# Single-residue edits to a minibinder against molybdenum cofactor biosynthesis protein B

Target, molybdenum cofactor biosynthesis protein B: MTDSRHNDAGGPKPGHHSHPHRKQAFAEVATQVVTVSDTRTLETDTGGALVADFLKEAGHPIAGRSIVADEPDQIASALQAALADEKVRAVVLTGGTGVAPRDVTPDTVEPLLERIIPGFGELFRQLSYEDIGSAALLSRAVAGLCRGRVVFVIPGSRGAVRLAMEKLIIPELGHLAGEAVKTR

Starting binder: MTEMEKTFAGLGEFLKETLNAPTRAEREEKADELENRTEDASREFLPDPKAQALGLAFALAIAEIGRRDKQ

A model of the two together, with the target as the first chain:
């Protein structure tokens, strides 16, 4: 019980802290969680709850949780509302990411992003393949930057949420939120 | 039956229950649970090629349920 590293305000920066013009990583990234589902309520939305649990465990405030239907206009409106809130630094949308016609979340969100982070989807599918095999072919994940924030779209299953949050989002969230506030 | 075969047979029974759900809301809830169980089964029995084929088949069945419910 002598390790005081947990008391530090910010996380360590990757080897660049001696260059003050370089970005900073946020220690706390206020995040909006949006579940895309035609039938879930906050009480039954185990996927969105799991996203929130990962964020809380990592010390990130939850700006809010909401649920919208699998409708492009509702998804876009929820994203825009989150981006209009000055406190929000990140948005995680979960659900509606398969290959059925009703799976419209990536198709709705991706064109709204100012800068795509292609490696997010690539790494997610690689990790998903290692986790569940060839069924990973049917899953989509997208990340990008928009209006000074980082936005993630991930599948809604428990396994997919755990994978994306543990391996990709939580480890990099502070860094990506820091990148998002920079001018090009 | 092998443990893998028992597991995927149980998923088959749950798929039947999902297809026979009396409302769209109940069917969507069951499809979400089927998706979770399918991923768990795939994870448990990797890298068995039969398990991979079955996991993909259930994932495609789940996608088809979503397609039919988008009316």
């Amino acid at each position: 019980m002598t390790d005081s590293r947990h008391n530090d305000a910010g996380g360590p920066k990757p080897g660049h802290h001696s260059h003050p013009h370089r970005k900073q990583a946020f220690a706390e990234v206020a995040t909006q969680v949006v579940t895309v589902s035609d039938t879930r309520t906050l009480e039954t939305d185990t996927g969105g709850a799991l996203v929130a649990d990962f964020l809380k465990e990592a010390g990130h405030p939850i700006a809010g949780r909401s649920i919208v239907a699998d409708e492009p206009d509702q998804i876009a409106s929820a994203l825009q509302a989150a981006l209009a809130d000055e406190k929000v630094r990140a948005v995680v949308l979960t659900g509606g990411t398969g290959v059925a016609p009703r799976d419209v979340t990536p198709d709705t969100v991706e064109p709204l992003l100012e800068r795509i982070i292609p490696g997010f989807g690539e790494l997610f599918r690689q990790l998903s393949y290692e986790d569940i095999g060839s069924a990973a072919l049917l899953s989509r994940a997208v990340a990008g930057l928009c209006r000074g924030r980082v936005v993630f779209v991930i599948p809604g299953s428990r396994g997919a949420v755990r994978l994306a949050m543990e391996k990709l989002i939580i480890p990099e969230l502070g860094h990506l939120a820091g990148e998002a506030v920079k001018t090009r | 039956m092998t443990e893998m075969e028992k597991t995927f047979a149980g998923l088959g029974e749950f798929l039947k229950e999902t297809l026979n759900a009396p409302t769209r809301a109940e069917r969507e809830e069951k499809a979400d649970e089927l998706e979770n169980r399918t991923e768990d089964a795939s994870r448990e029995f990797l890298p068995d090629p039969k398990a991979q084929a079955l996991g993909l088949a259930f994932a495609l069945a789940i996608a088809e349920i979503g397609r039919r419910d988008k009316q």

All structures and binding outcomes described here are computer predictions, not measurements.

## Candidate 1: Glu29→Tyr

Computed binding falls sharply with Glu29→Tyr in the binder's second helix. Glu29 only grazes the target's Arg40, yet with tyrosine the model cannot place the binder reliably. The loss of a negative charge near that arginine, or the bulk of the ring, may be responsible. The starting design remains the parent, the best design so far, on which the next edit is made.

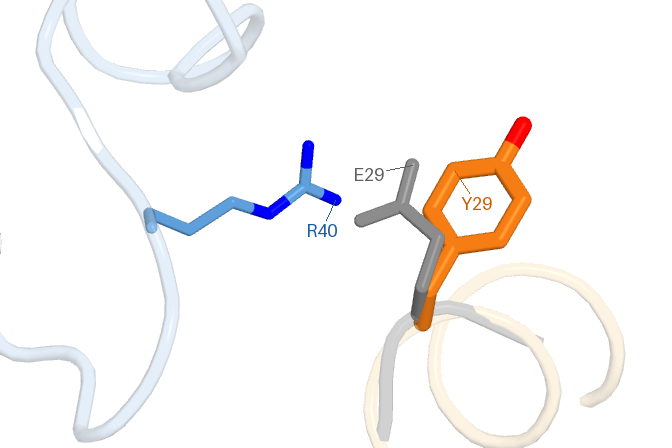
Glu29→Tyr laid onto the parent's pose near target Arg40, with the old side chain in gray, the new one in orange and target residues in blue. Dashes in these pictures mark polar contacts in a single prediction; the discussion ignores those that don't recur across predictions.

## Candidate 2: Pro47→Lys

Pro47→Lys, in the loop between the binder's second and third helices, is expected to help, and this candidate becomes the parent. Neither residue makes a lasting contact with the target, and neighboring Leu46 loses its contact with target Gly133. The contacts do not explain the gain, though removing proline's backbone constraint may let the loop settle differently.

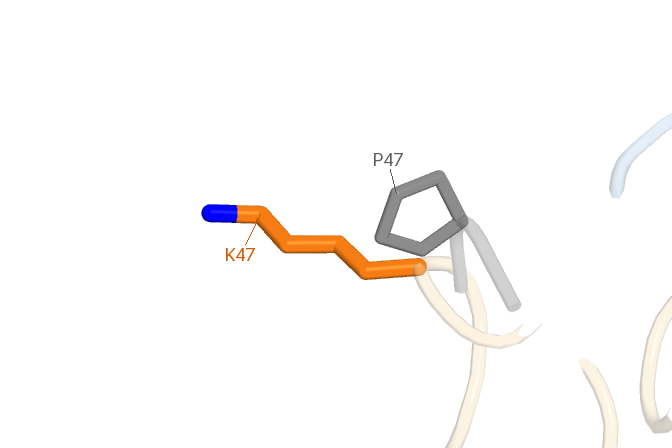
Pro47→Lys, with no target residue near enough to draw.

## Candidate 3: Arg67→Val

Replacing Arg67 with valine in the third helix leaves computed binding about level, so the parent is kept. Both side chains rest against target Pro101. This suggests that the proline ring needs only a nonpolar surface to lie on, and that the arginine's charge adds little.

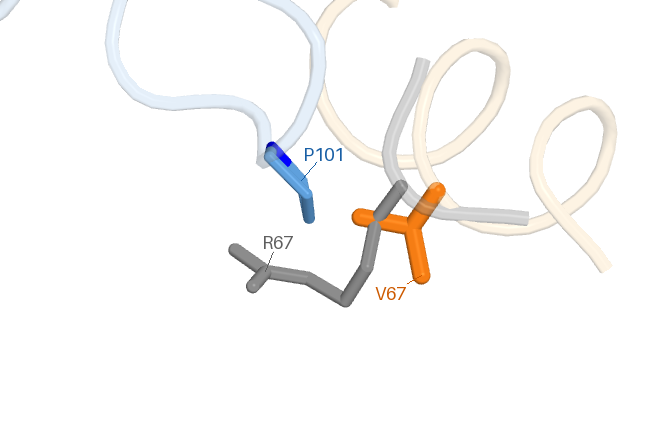
Arg67→Val beside target Pro101.

## Candidate 4: Asp40→Ser

Asp40→Ser, in the second helix, is expected to hurt badly and is dropped. The binder's aspartate forms a salt bridge with target Arg158, whereas the serine variant has no dependable binding pose. A small neutral hydroxyl probably cannot replace a carboxylate opposite this arginine.

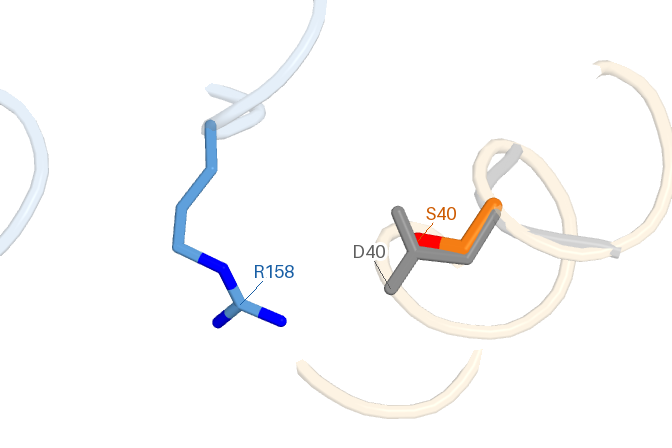
Asp40→Ser overlaid on the parent's pose, with target Arg158.

## Candidate 5: Glu3→Asp

Glu3→Asp makes little difference to computed binding and is not adopted. This position in the first helix has no persistent contact with the target before or after the edit, which keeps the charge and shortens the side chain by one carbon.

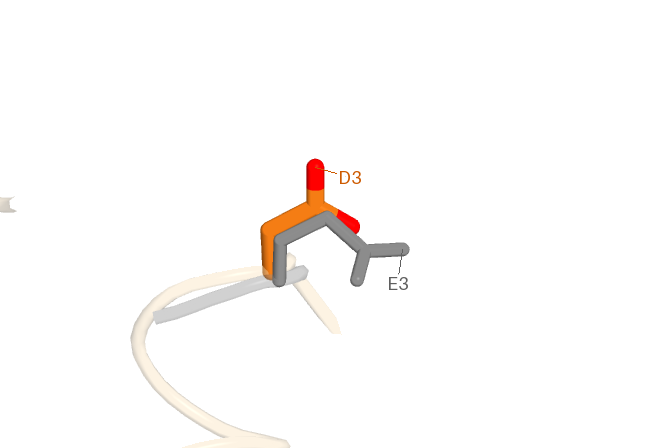
Glu3→Asp, with no target residue within drawing range.

## Candidate 6: Gly55→Trp

With Gly55→Trp in the third helix, computed binding goes down steeply, and the parent stands. Gly55 just brushes target Ala135, and the tryptophan variant cannot be positioned with confidence. The helix likely passes too close to the target here to admit a large indole ring.

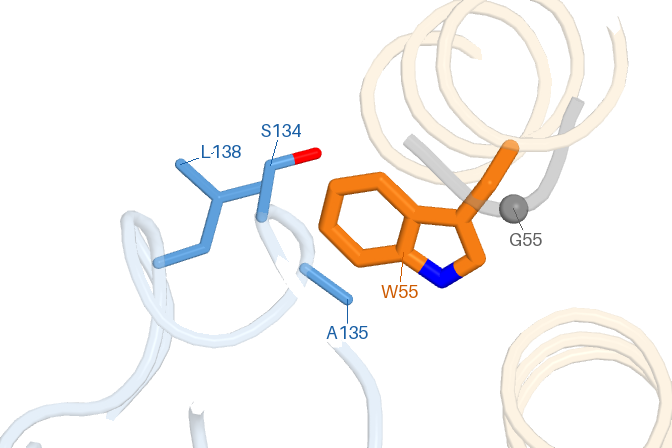
Gly55→Trp with target Ser134, Ala135 and Leu138.

## Candidate 7: Arg24→Glu

The charge reversal Arg24→Glu, in the second helix, brings a large drop in computed binding and is set aside. Arg24 forms a salt bridge with target Asp38 while also lying near the like-charged target Arg102. Glutamate could in principle suit Arg102, but no reliable pose emerges, perhaps because repulsion from Asp38 outweighs that attraction.

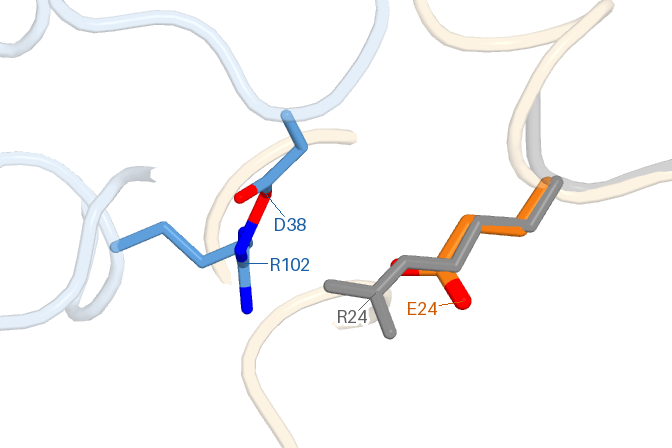
Arg24→Glu superposed on the parent's pose, with target Asp38 and Arg102.

## Candidate 8: Arg43→Leu

Computed binding goes far down when Arg43, in the second helix, becomes leucine, so the parent is unchanged. The arginine lies against target Asp131 and forms a salt bridge with it. Leucine offers hydrocarbon surface but no partner for the carboxylate, which may be why the modelled binder no longer finds a clear position.

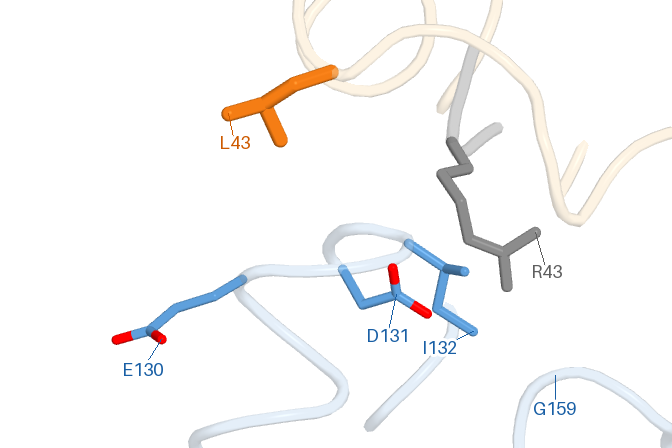
Arg43→Leu laid onto the parent's pose, with target Glu130, Asp131, Ile132 and Gly159.

## Candidate 9: Asp69→Tyr

Asp69→Tyr, near the end of the third helix, is expected to hurt and is not carried forward. Neither side chain engages the target consistently. Binder Ala59 gains a contact with target Leu138, so the interface contacts offer no explanation for the decline.

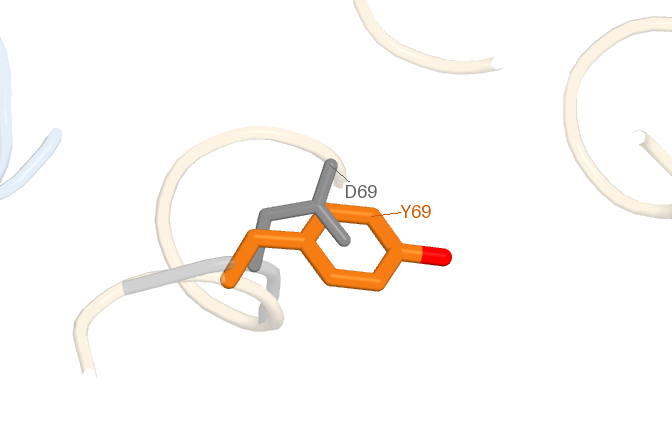
Asp69→Tyr, with no target residue close enough to show.

## Candidate 10: Gln52→Glu

Computed binding holds roughly steady after Gln52→Glu in the third helix, and glutamine stays. Gln52 makes only glancing contact with target Gly133 and Ser134. Glutamate sits more firmly against both and hydrogen-bonds to the backbone and side chain of Ser134. The cost of stripping water from a charged group may cancel the benefit of these bonds.

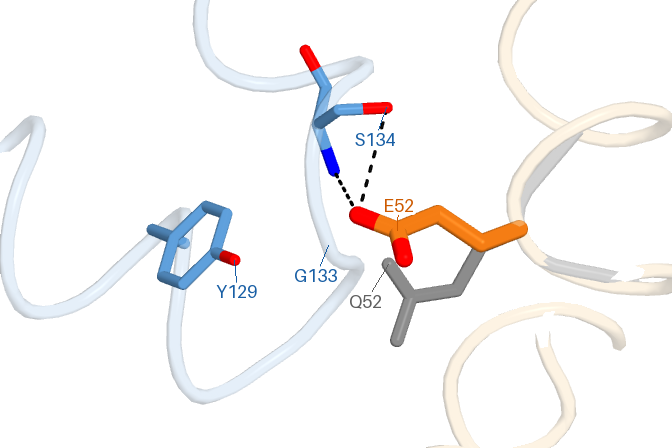
Gln52→Glu with target Tyr129, Gly133 and Ser134.

## Candidate 11: Glu39→Ser

Glu39→Ser, in the second helix, sends computed binding sharply down and is discarded. Glu39 does two jobs, lying against target Ile132 and hydrogen-bonding to target Ser157. Serine can also form hydrogen bonds but is probably too short to bridge these residues, and the variant's placement on the target is uncertain.

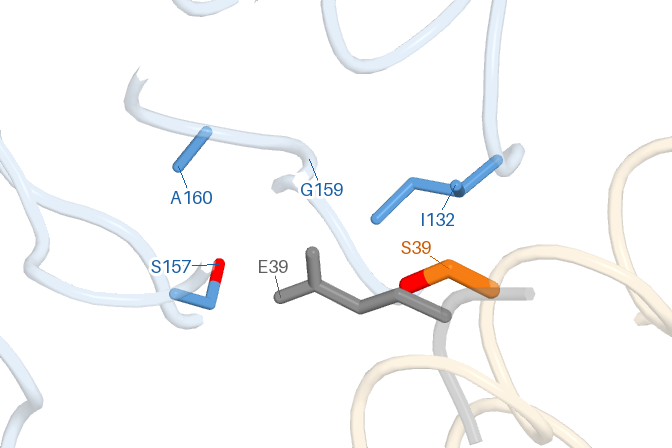
Glu39→Ser overlaid on the parent's pose, with target Ile132, Ser157, Gly159 and Ala160.

## Candidate 12: Lys70→Glu

Computed binding goes up with Lys70→Glu at the end of the third helix, and the edit joins Lys47 in a new parent. Both side chains contact target Pro101 and Arg102, but lysine puts a positive charge next to that arginine. Relief of this repulsion is the likely benefit, as no new salt bridge appears. The gain comes despite the loss of two salt bridges elsewhere, from binder Arg24 to target Asp38 and from binder Glu33 to target Arg158.

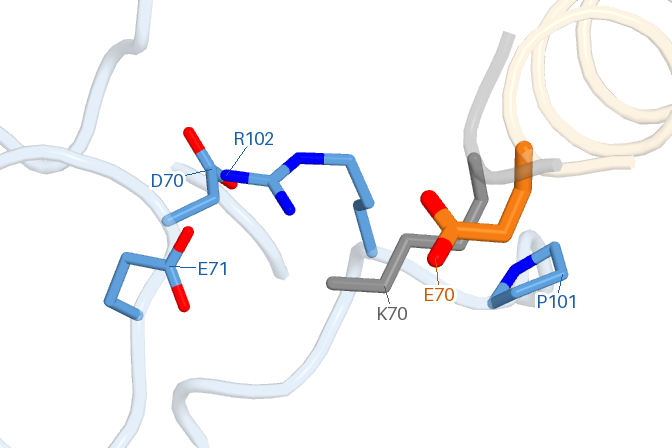
Lys70→Glu with target Asp70, Glu71, Pro101 and Arg102.

## Candidate 13: Ala59→Met

Ala59→Met, in the third helix, is expected to help and is carried into the parent. Alanine scarcely reaches target Ala135 and Leu138, whereas methionine nestles against both, plausibly because its long, flexible side chain fills the space over this nonpolar patch. Binder Arg43 also gains contact with target Ile132, and binder Gln52 now hydrogen-bonds to the backbone and side chain of target Ser134. The whole interface may therefore seat more closely.

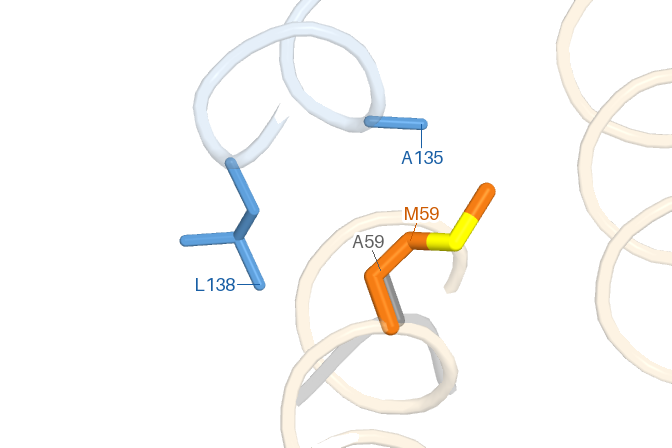
Ala59→Met with target Ala135 and Leu138.

## Candidate 14: Ala53→Val

A large fall in computed binding follows Ala53→Val in the third helix, so alanine is retained. Neither residue has a stable contact with the target, but adjacent Gln52 loses its hydrogen bond to the side chain of target Ser134. That alone seems too little to explain the fall. Valine is bulkier and less suited to helices than alanine, and may disturb the binder's own structure.

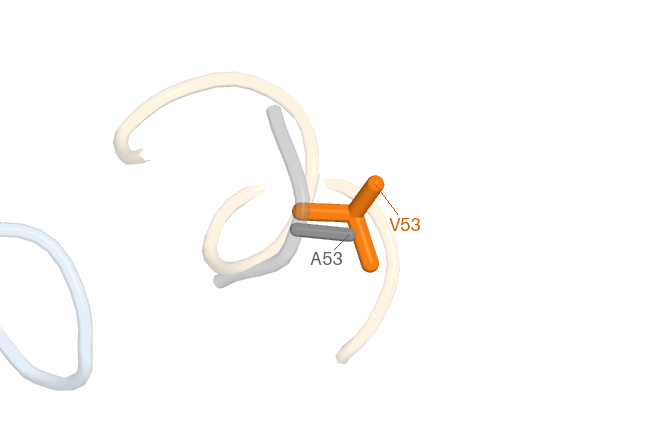
Ala53→Val, with no target residue near enough to appear.

## Candidate 15: Arg43→Leu

Made on the parent that now carries Glu70 and Met59, Arg43→Leu is again expected to hurt severely and is not kept. Here the arginine contacts target Ile132 as well as Asp131, and retains its salt bridge to the latter. Leucine might suit the isoleucine, but once more no trustworthy pose results. The agreement between two parents suggests that the charge pair, or arginine's reach, is what matters.

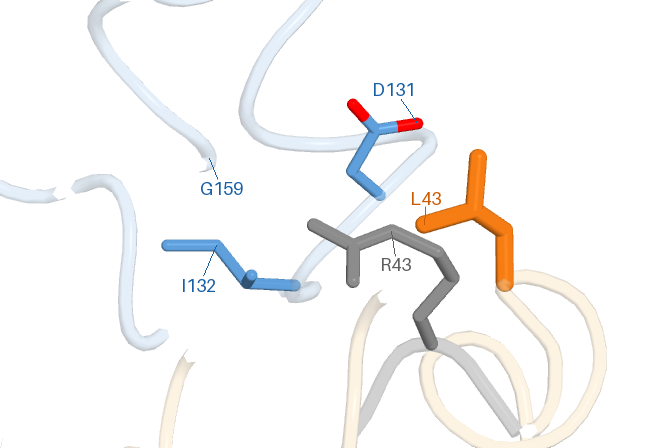
Arg43→Leu with target Asp131, Ile132 and Gly159.

## The resulting design

The best design is candidate 13, which carries Pro47→Lys + Ala59→Met + Lys70→Glu. Its computed binding is far above that of the starting binder, and its interface is modelled with confidence.

Final sequence: MTEMEKTFAGLGEFLKETLNAPTRAEREEKADELENRTEDASREFLKDPKAQALGLAFMLAIAEIGRRDEQ

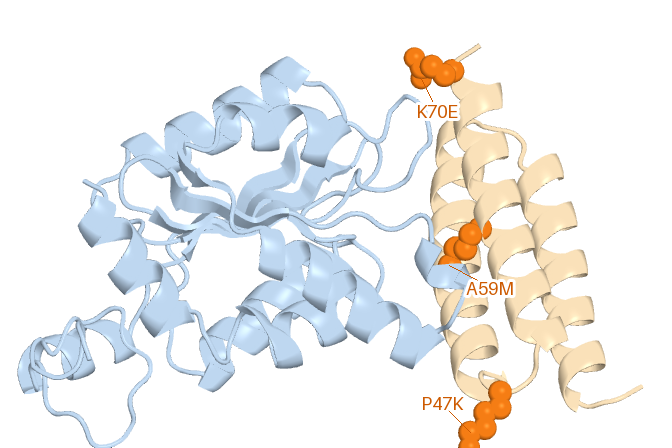
The whole final complex, with the target in pale blue, the binder in pale orange and the side chains that differ from the start as orange spheres.

## What the predictions favor against this target

On the binder's second helix, the predictions favor charged side chains matched to the target: an acid at position 40 for Arg158, arginine at 43 for Asp131 and Ile132, and a long glutamate at 39 spanning Ile132 and Ser157. In the final model, binder Asp32 also pairs with target Arg40, Glu33 again pairs with Arg158, and Asn36 hydrogen-bonds to the Arg158 backbone, although these three binder positions are untested. Glu29 and Arg24 are preferred to the one replacement tried at each, even though Arg24 ends without its salt bridge.

On the third helix, the predictions favor nonpolar cover for the target's Ser134 to Leu138 stretch, supplied by Met59 together with the unedited Leu56 and Leu60. Position 52 accepts glutamine or glutamate beside target Ser134, and position 67 accepts arginine or valine against target Pro101. Near target Arg102, glutamate is preferred to lysine at position 70. In the binder's connecting loop, lysine is preferred to proline at 47.

The changes to avoid, by these predictions, are serine at 39 or 40, leucine at 43, an acid at 24, tyrosine at 29 or 69, and added bulk such as valine at 53 or tryptophan at 55.